Side-chain requirements for a nanobody against ClpS

A binder to the bacterial ATP-dependent Clp protease adapter protein ClpS faces a mixed chemical problem. The site, formed mostly by loops and helices, sets nonpolar side chains beside acidic ones and exposed backbone, so covering it means displacing water from polar groups that then need other partners. Here a nanobody is varied against this surface, and each variant is compared with the running best. All structures and binding outcomes are computed rather than measured.

Target sequence: MAVQGELRENTKERIKEPKRFKVIMHNDDFTPMDFVVKVLKETFHKEEQEAVRLMYAVHQKGMAVVGVYSYDIASTKVKKVTAKARSLGYPFRLEIQE

Starting nanobody: QVQLQESGGGLVQAGGSLRLSCTTSGFTGRYFIDSWFRQAPGEEREFVGAIGSPGGTTDYADSVKGRFTISRDNAKNTFYLQMNSLKTEDTAVYYCARIITLIRPGIGNVWGQGTQVTVSS

This is the structural model for those sequences.
């Protein structure tokens, strides 16, 4: 009895896994490459080589996925970086996409 | 204050080779892309190729892949375009550029004055 009810409840609970969200950086004409690399290293915890690769991808392809997180974590990182960019006068844009 | 200057352009026969140089000065940032563009008479300026700093990753337009090579000499503050197997279609004014922002491809933040390359048949 407990095993049957537990299986049905566990099955219903397991149908919906926590959603994961991509953080996407977009290019623009004004945000310096130095700023983007700094953000990738400090906020997205990229090693130097990967940070540079991602920065080049944003320039060349217009955007790049820079991390995949829960919504709360993605939202916190995006807000922090956006505030820093705006304080320096940069239009740097990050997007959260499921 | 950032300046770029091309040199090495000239007249060359089809099938020949030519090397362009771009000397850079006045820049202090650590991350940038150095690029070559060209513009034929009556056409829009087009991307030829680029080399990133640091790391030296290169990218080329399809029309020049396998024939053109970009390299950089940091000690001389100079980057190069080696052009081999030249075709008459390669005739253009060649411009070097430096990119220091996330600006769209095909647009440089700082430009050189241009050097003429003419490929005769």
């Amino acid at each position: 009895m407990a095993v049957q009810g537990e299986l049905r409840e566990n099955t219903k609970e397991r149908i919906k896994e926590p959603k994961r969200f991509k953080v996407i950086m977009h290019n623009d004409d004004f945000t310096p490459m130095d700023f983007v690399v700094k953000v990738l290293k400090e906020t997205f915890h990229k090693e130097e080589q990967e940070a540079v690769r991602l920065m080049y991808a944003v320039h060349q392809k217009g955007m790049a996925v820079v991390g995949v997180y829960s919504y709360d974590i993605a939202s916190t990182k995006v807000k922090k970086v956006t505030a820093k960019a705006r304080s320096l006068g940069y239009p740097f844009r990050l997007e959260i996409q499921e | 204050q950032v300046q770029l200057q091309e040199s090495g352009g000239g007249l060359v026969q089809a099938g020949g080779s030519l090397r362009l140089s771009c000397t850079t000065s006045g820049f202090t940032g650590r991350y940038f892309i150095d690029s070559w563009f060209r513009q034929a008479p009556g056409e829009e300026r087009e991307f030829v190729g680029a080399i990133g700093s640091p790391g030296g990753t290169t990218d080329y337009a399809d029309s020049v892949k396998g024939r053109f090579t970009i390299s950089r000499d940091n000690a001389k503050n100079t980057f190069y375009l080696q052009m081999n197997s030249l075709k008459t279609e390669d005739t253009a004014v060649y411009y070097c550029a430096r990119i220091i922002t996330l600006i769209r491809p095909g647009i440089g933040n700082v430009w050189g004055q241009g050097t003429q390359v003419t490929v005769s048949s």

Numbering is sequential along each chain and follows no antibody scheme. Substitutions are always in the binder.

1. The P54I+T57R variant alters CDR2, where P54 rests on target V52 and T57 has no lasting contact. The pair is predicted to improve binding and becomes the running best. I54 keeps the valine contact and R57 grazes target Y56, while binder L102 loses a backbone hydrogen bond to target D28. These small shifts do not clearly explain the gain.

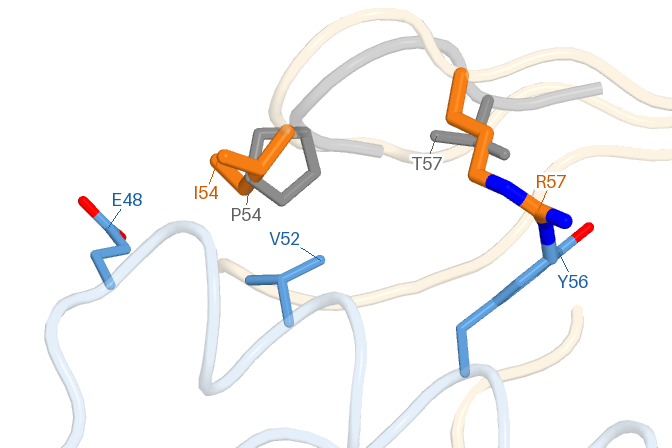
P54I+T57R near target E48, V52 and Y56, with old side chains gray, new ones orange and target residues blue. In every panel, a dashed line is a polar contact in that particular model; some don't hold up in repeat predictions, and the text doesn't count them.

2. R30V+Y31K changes CDR1. Both original residues hydrogen-bond through their backbones to target D34, and R30 forms a salt bridge with target E48. Y31 lies across target M33, D34, V37, E48 and V52, also hydrogen-bonding to E48. These substitutions are expected to lower affinity sharply. No reliable binding pose emerges, perhaps because lysine cannot replace the broad ring and valine cannot form the salt bridge.

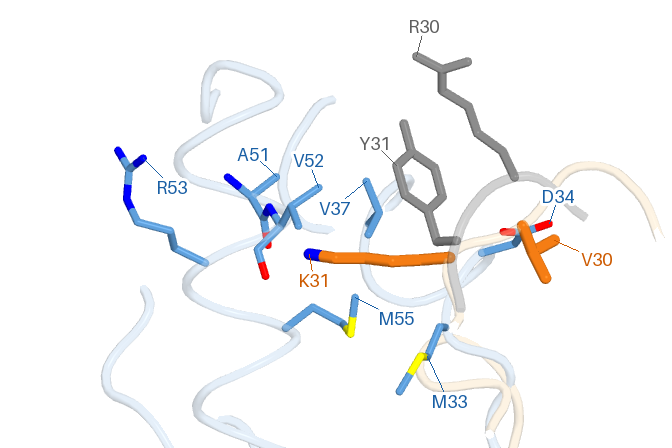
R30V+Y31K superimposed on the earlier design's pose, near target M33, D34, V37 and V52.

3. R30H+I33L replaces the same arginine along with I33, which contacts target M33, Y56 and H59. In the prediction, this variant performs on par with the running best and is not retained. L33 keeps those partners, and H30 keeps the backbone bond but loses the salt bridge, suggesting that this charge pair is dispensable.

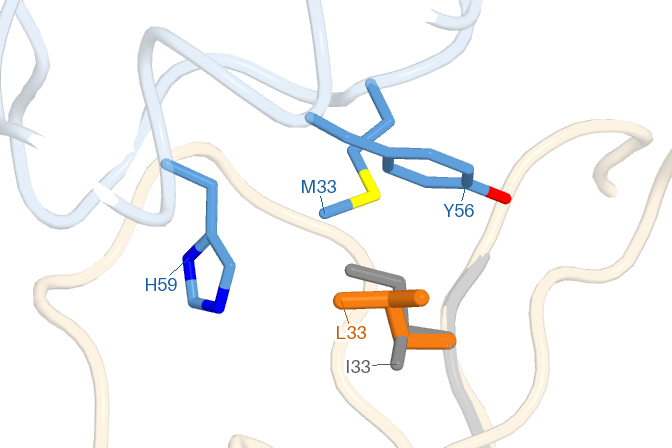
I33L beside target M33, Y56 and H59.

4. Through Y31S+R57W, the binder exchanges its broadly packed tyrosine and the arginine grazing target Y56. Its modelled affinity falls steeply. S31 hydrogen-bonds to target D34 but no longer reaches V37, E48 or V52, while W57 settles against target V52 and Y56. The added CDR2 packing apparently cannot make up for the missing ring.

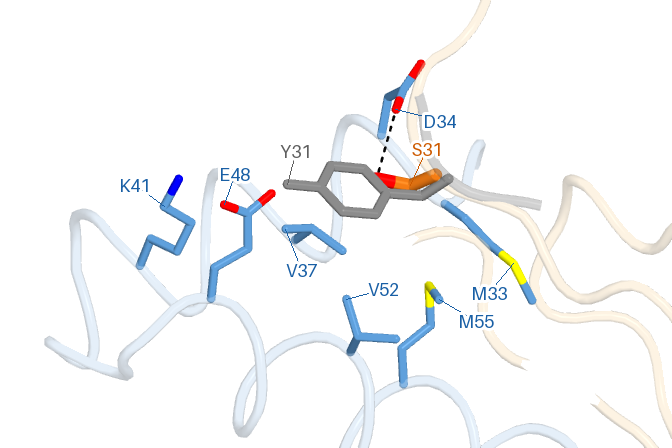
Y31S among target M33, D34, V37, E48 and V52.

5. T101I+L102N lies in CDR3. T101 hydrogen-bonds to the backbone of target D29 and touches F30, T31 and P32, while L102 nestles among target N27, T31, V36, V58 and F92. The pair greatly weakens predicted affinity, and the binder cannot be placed with confidence. Losing the threonine hydroxyl and bringing an amide into a largely nonpolar pocket could both contribute.

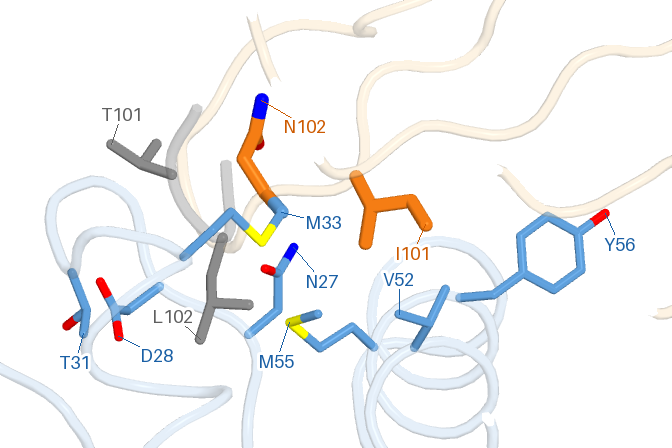
T101I+L102N with target N27, D28, T31 and M33.

6. R57I+T101G replaces the arginine near target Y56 and removes the threonine side chain lying along target D29 to P32. With these substitutions, binding is predicted to be poorer. I57 meets target R53, but G101 only brushes target T31, P32 and M33. The lost hydrogen bond and a more flexible loop are plausible causes, although neither substitution is tested alone.

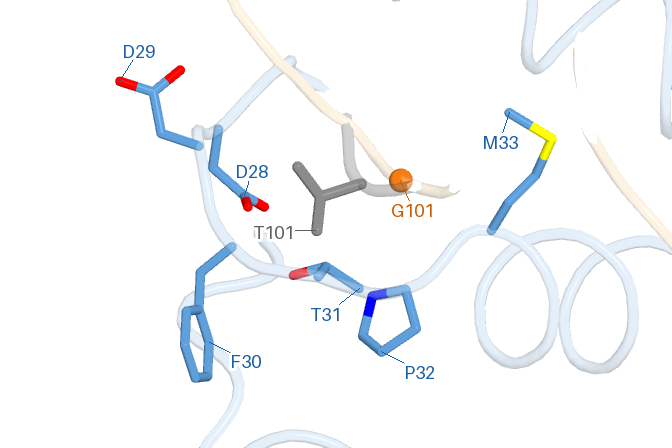
T101G alongside target residues D28 to M33.

7. Consider Y31L+I33M, which changes the tyrosine spanning target M33, D34, V37, E48 and V52 and the isoleucine on target M33, Y56 and H59. Computed binding is much worse. L31 falls short of target E48 and V52, and the new methionine loses target M33. Nonpolar character alone seems insufficient here without the matching shape and reach.

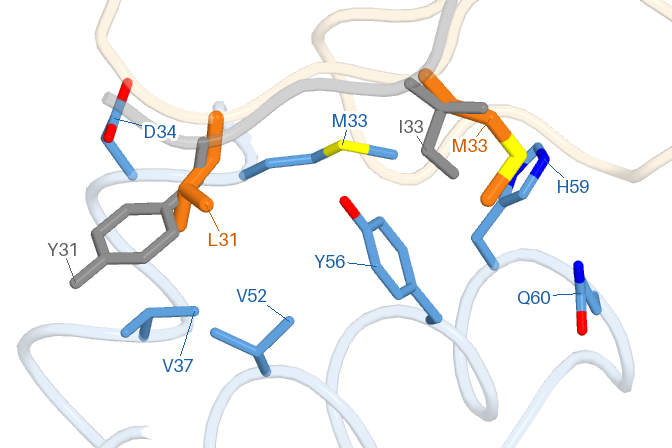
Y31L+I33M near target M33, D34, V37, V52, Y56 and H59.

8. I103E changes a residue that leans on target D29 and hydrogen-bonds through its backbone to target D28 and H59. This single substitution is expected to lower affinity greatly. The backbone bonds survive, but the new carboxylate sits close to that of target D29, making charge repulsion the likely cause.

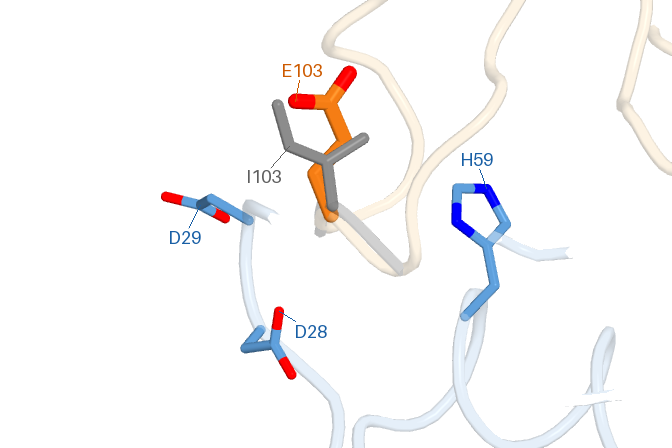
I103E beside target D28, D29 and H59.

9. G52V adds a side chain at a CDR2 position with no persistent target contact. The variant is predicted to outperform the running best and replaces it. Binder V52 packs against target Y56, binder D59 now touches and hydrogen-bonds to that tyrosine, and binder I54 reaches target E48. The valine probably fills a gap and helps seat its neighbours.

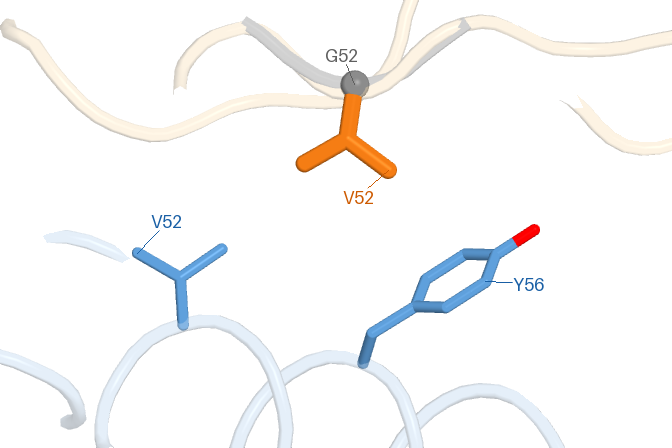
G52V with target V52 and Y56.

10. I33V+I100W modifies the isoleucine on target M33, Y56 and H59, and another that pairs backbone to backbone with target M33. Predicted affinity rises, and both substitutions are carried forward. W100 keeps the backbone bond, while binder V33 and I99 lose contact with target H59. The contacts leave this improvement unexplained.

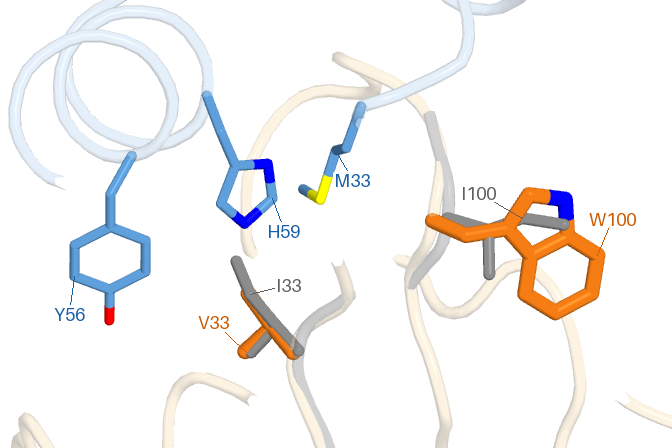
I33V+I100W near target M33, Y56 and H59.

11. L102R replaces the leucine enclosed by target N27, T31, V36, V58 and F92. On its own, it severely weakens computed affinity. R102 merely skims nearby residues, giving up the pocket and the backbone bond to target T31. A long, charged side chain is probably too costly to bury there.

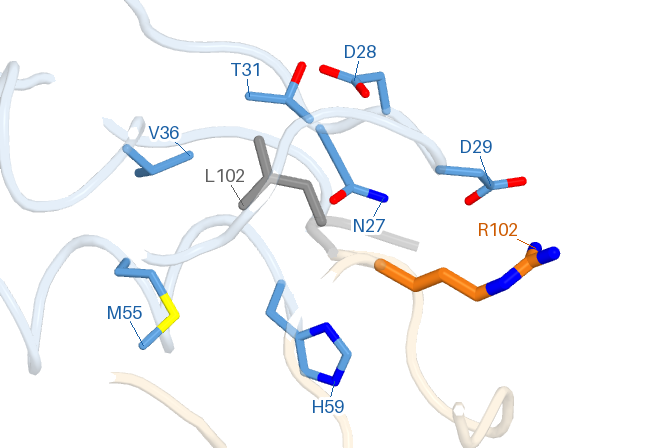
L102R among target N27, D28, D29, T31, V36 and H59.

12. V52I+I103F enlarges the binder residues resting on target Y56 and D29, respectively. If both changes are made, binding is expected to be poorer. The side chains keep their partners, but F103 loses the backbone hydrogen bond to target H59. Extra bulk at either position may disturb the fit.

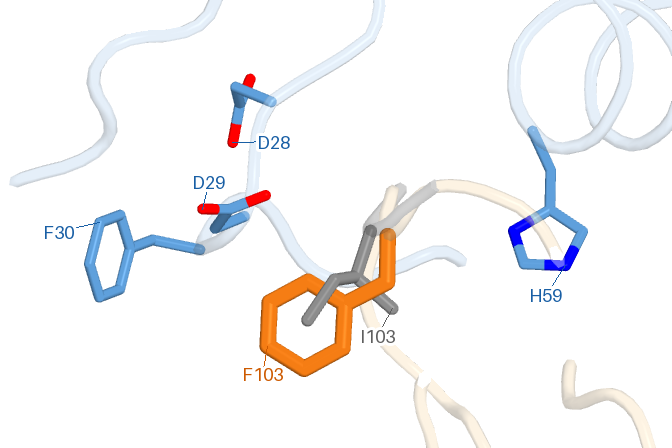
I103F beside target D28, D29, F30 and H59.

13. Consider T101F+L102T, which replaces the threonine on target D29, F30 and T31 and the leucine in the adjacent pocket. Predicted binding is far worse, with no dependable pose. A ring at 101 may crowd the target loop, while threonine at 102 is probably too short and polar for the pocket.

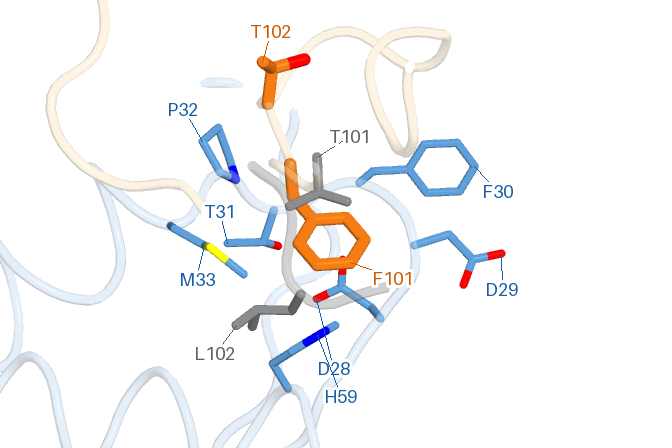
T101F+L102T superimposed on the earlier design's pose, near target D28 to M33 and H59.

14. I54P+W100Y restores proline where isoleucine touches target E48 and V52, and swaps the aromatic residue whose backbone bonds to target M33. Affinity is expected to remain about the same, and the running best stands. P54 retains only target V52, while Y100 preserves the backbone bond. Both positions appear fairly tolerant.

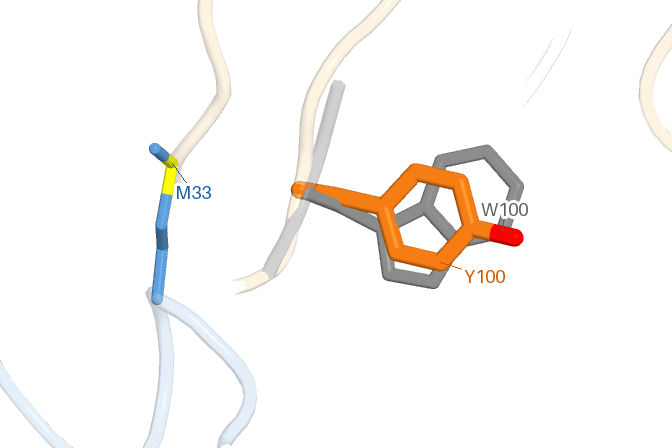
W100Y next to target M33.

15. I103P+I107G changes the residue bonded to target D28 and H59, and one with no stable target contact. In the model, it performs far below the running best. P103 touches target H59 and bonds to target N27, but both original backbone bonds disappear. Proline's lack of an amide hydrogen is a likely reason, though G107 may also loosen CDR3.

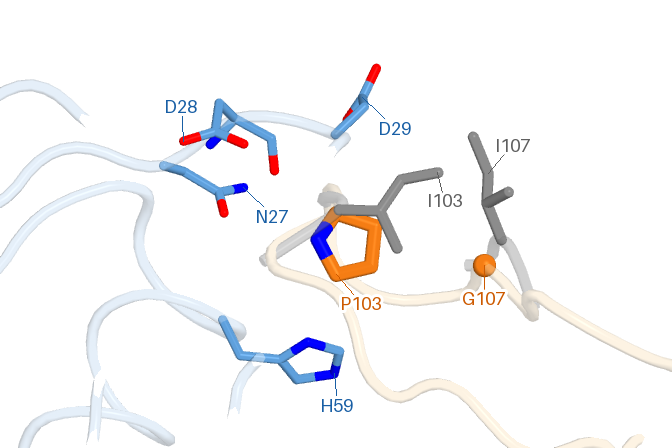
I103P+I107G with target N27, D28, D29 and H59.

16. Y31F+L102R removes the hydroxyl from the tyrosine bonded to target E48 and replaces the pocket leucine. Predicted affinity drops sharply. F31 loses target E48, and R102 forms a salt bridge with target D28 but misses target V58 and F92. Since L102R alone is very damaging, the cost of losing the hydroxyl remains uncertain.

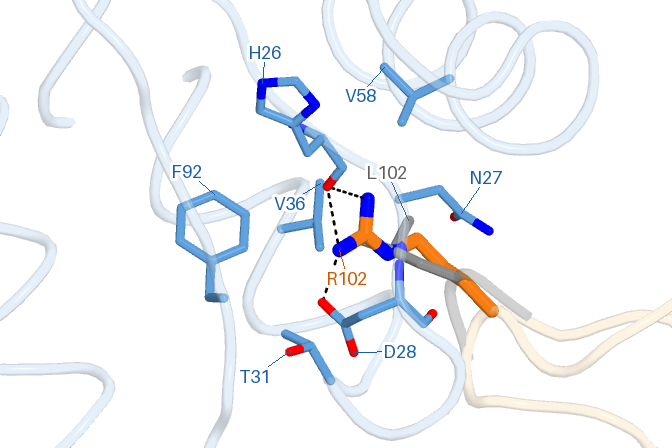
L102R among target H26, N27, D28, V36, V58 and F92.

The best design overall is variant 10, which carries I33V+G52V+P54I+T57R+I100W relative to the start. It is predicted to bind far better than the starting nanobody, with a confidently modelled interface.

Final sequence: QVQLQESGGGLVQAGGSLRLSCTTSGFTGRYFVDSWFRQAPGEEREFVGAIVSIGGRTDYADSVKGRFTISRDNAKNTFYLQMNSLKTEDTAVYYCARIWTLIRPGIGNVWGQGTQVTVSS

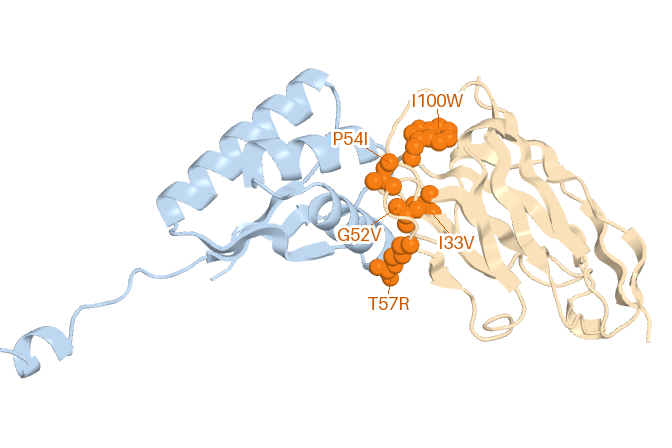
The final complex, with the target pale blue, the binder pale orange and side chains that differ from the start as orange spheres.

The predictions favor an interface anchored by binder L102, in the pocket lined by target V36, V58 and F92, and by binder Y31, whose ring spans the target helices and whose hydroxyl can reach E48. The case for Y31 rests on paired substitutions, as does that for a small hydrogen-bonding threonine at 101. They also favor a CDR3 backbone that bonds to target D28, T31, M33 and H59, with uncharged isoleucine at 103, and compact valine at binder position 52 against target Y56. Binder positions 30, 33, 54 and 100 allow some latitude, with aliphatic residues at 33 and 54 and an aromatic at 100 in the best design. The predictions disfavor polar or charged residues at 102, negative charge beside target D29 and, less certainly, proline or a bulky ring at 103 and loss of the ring at 31.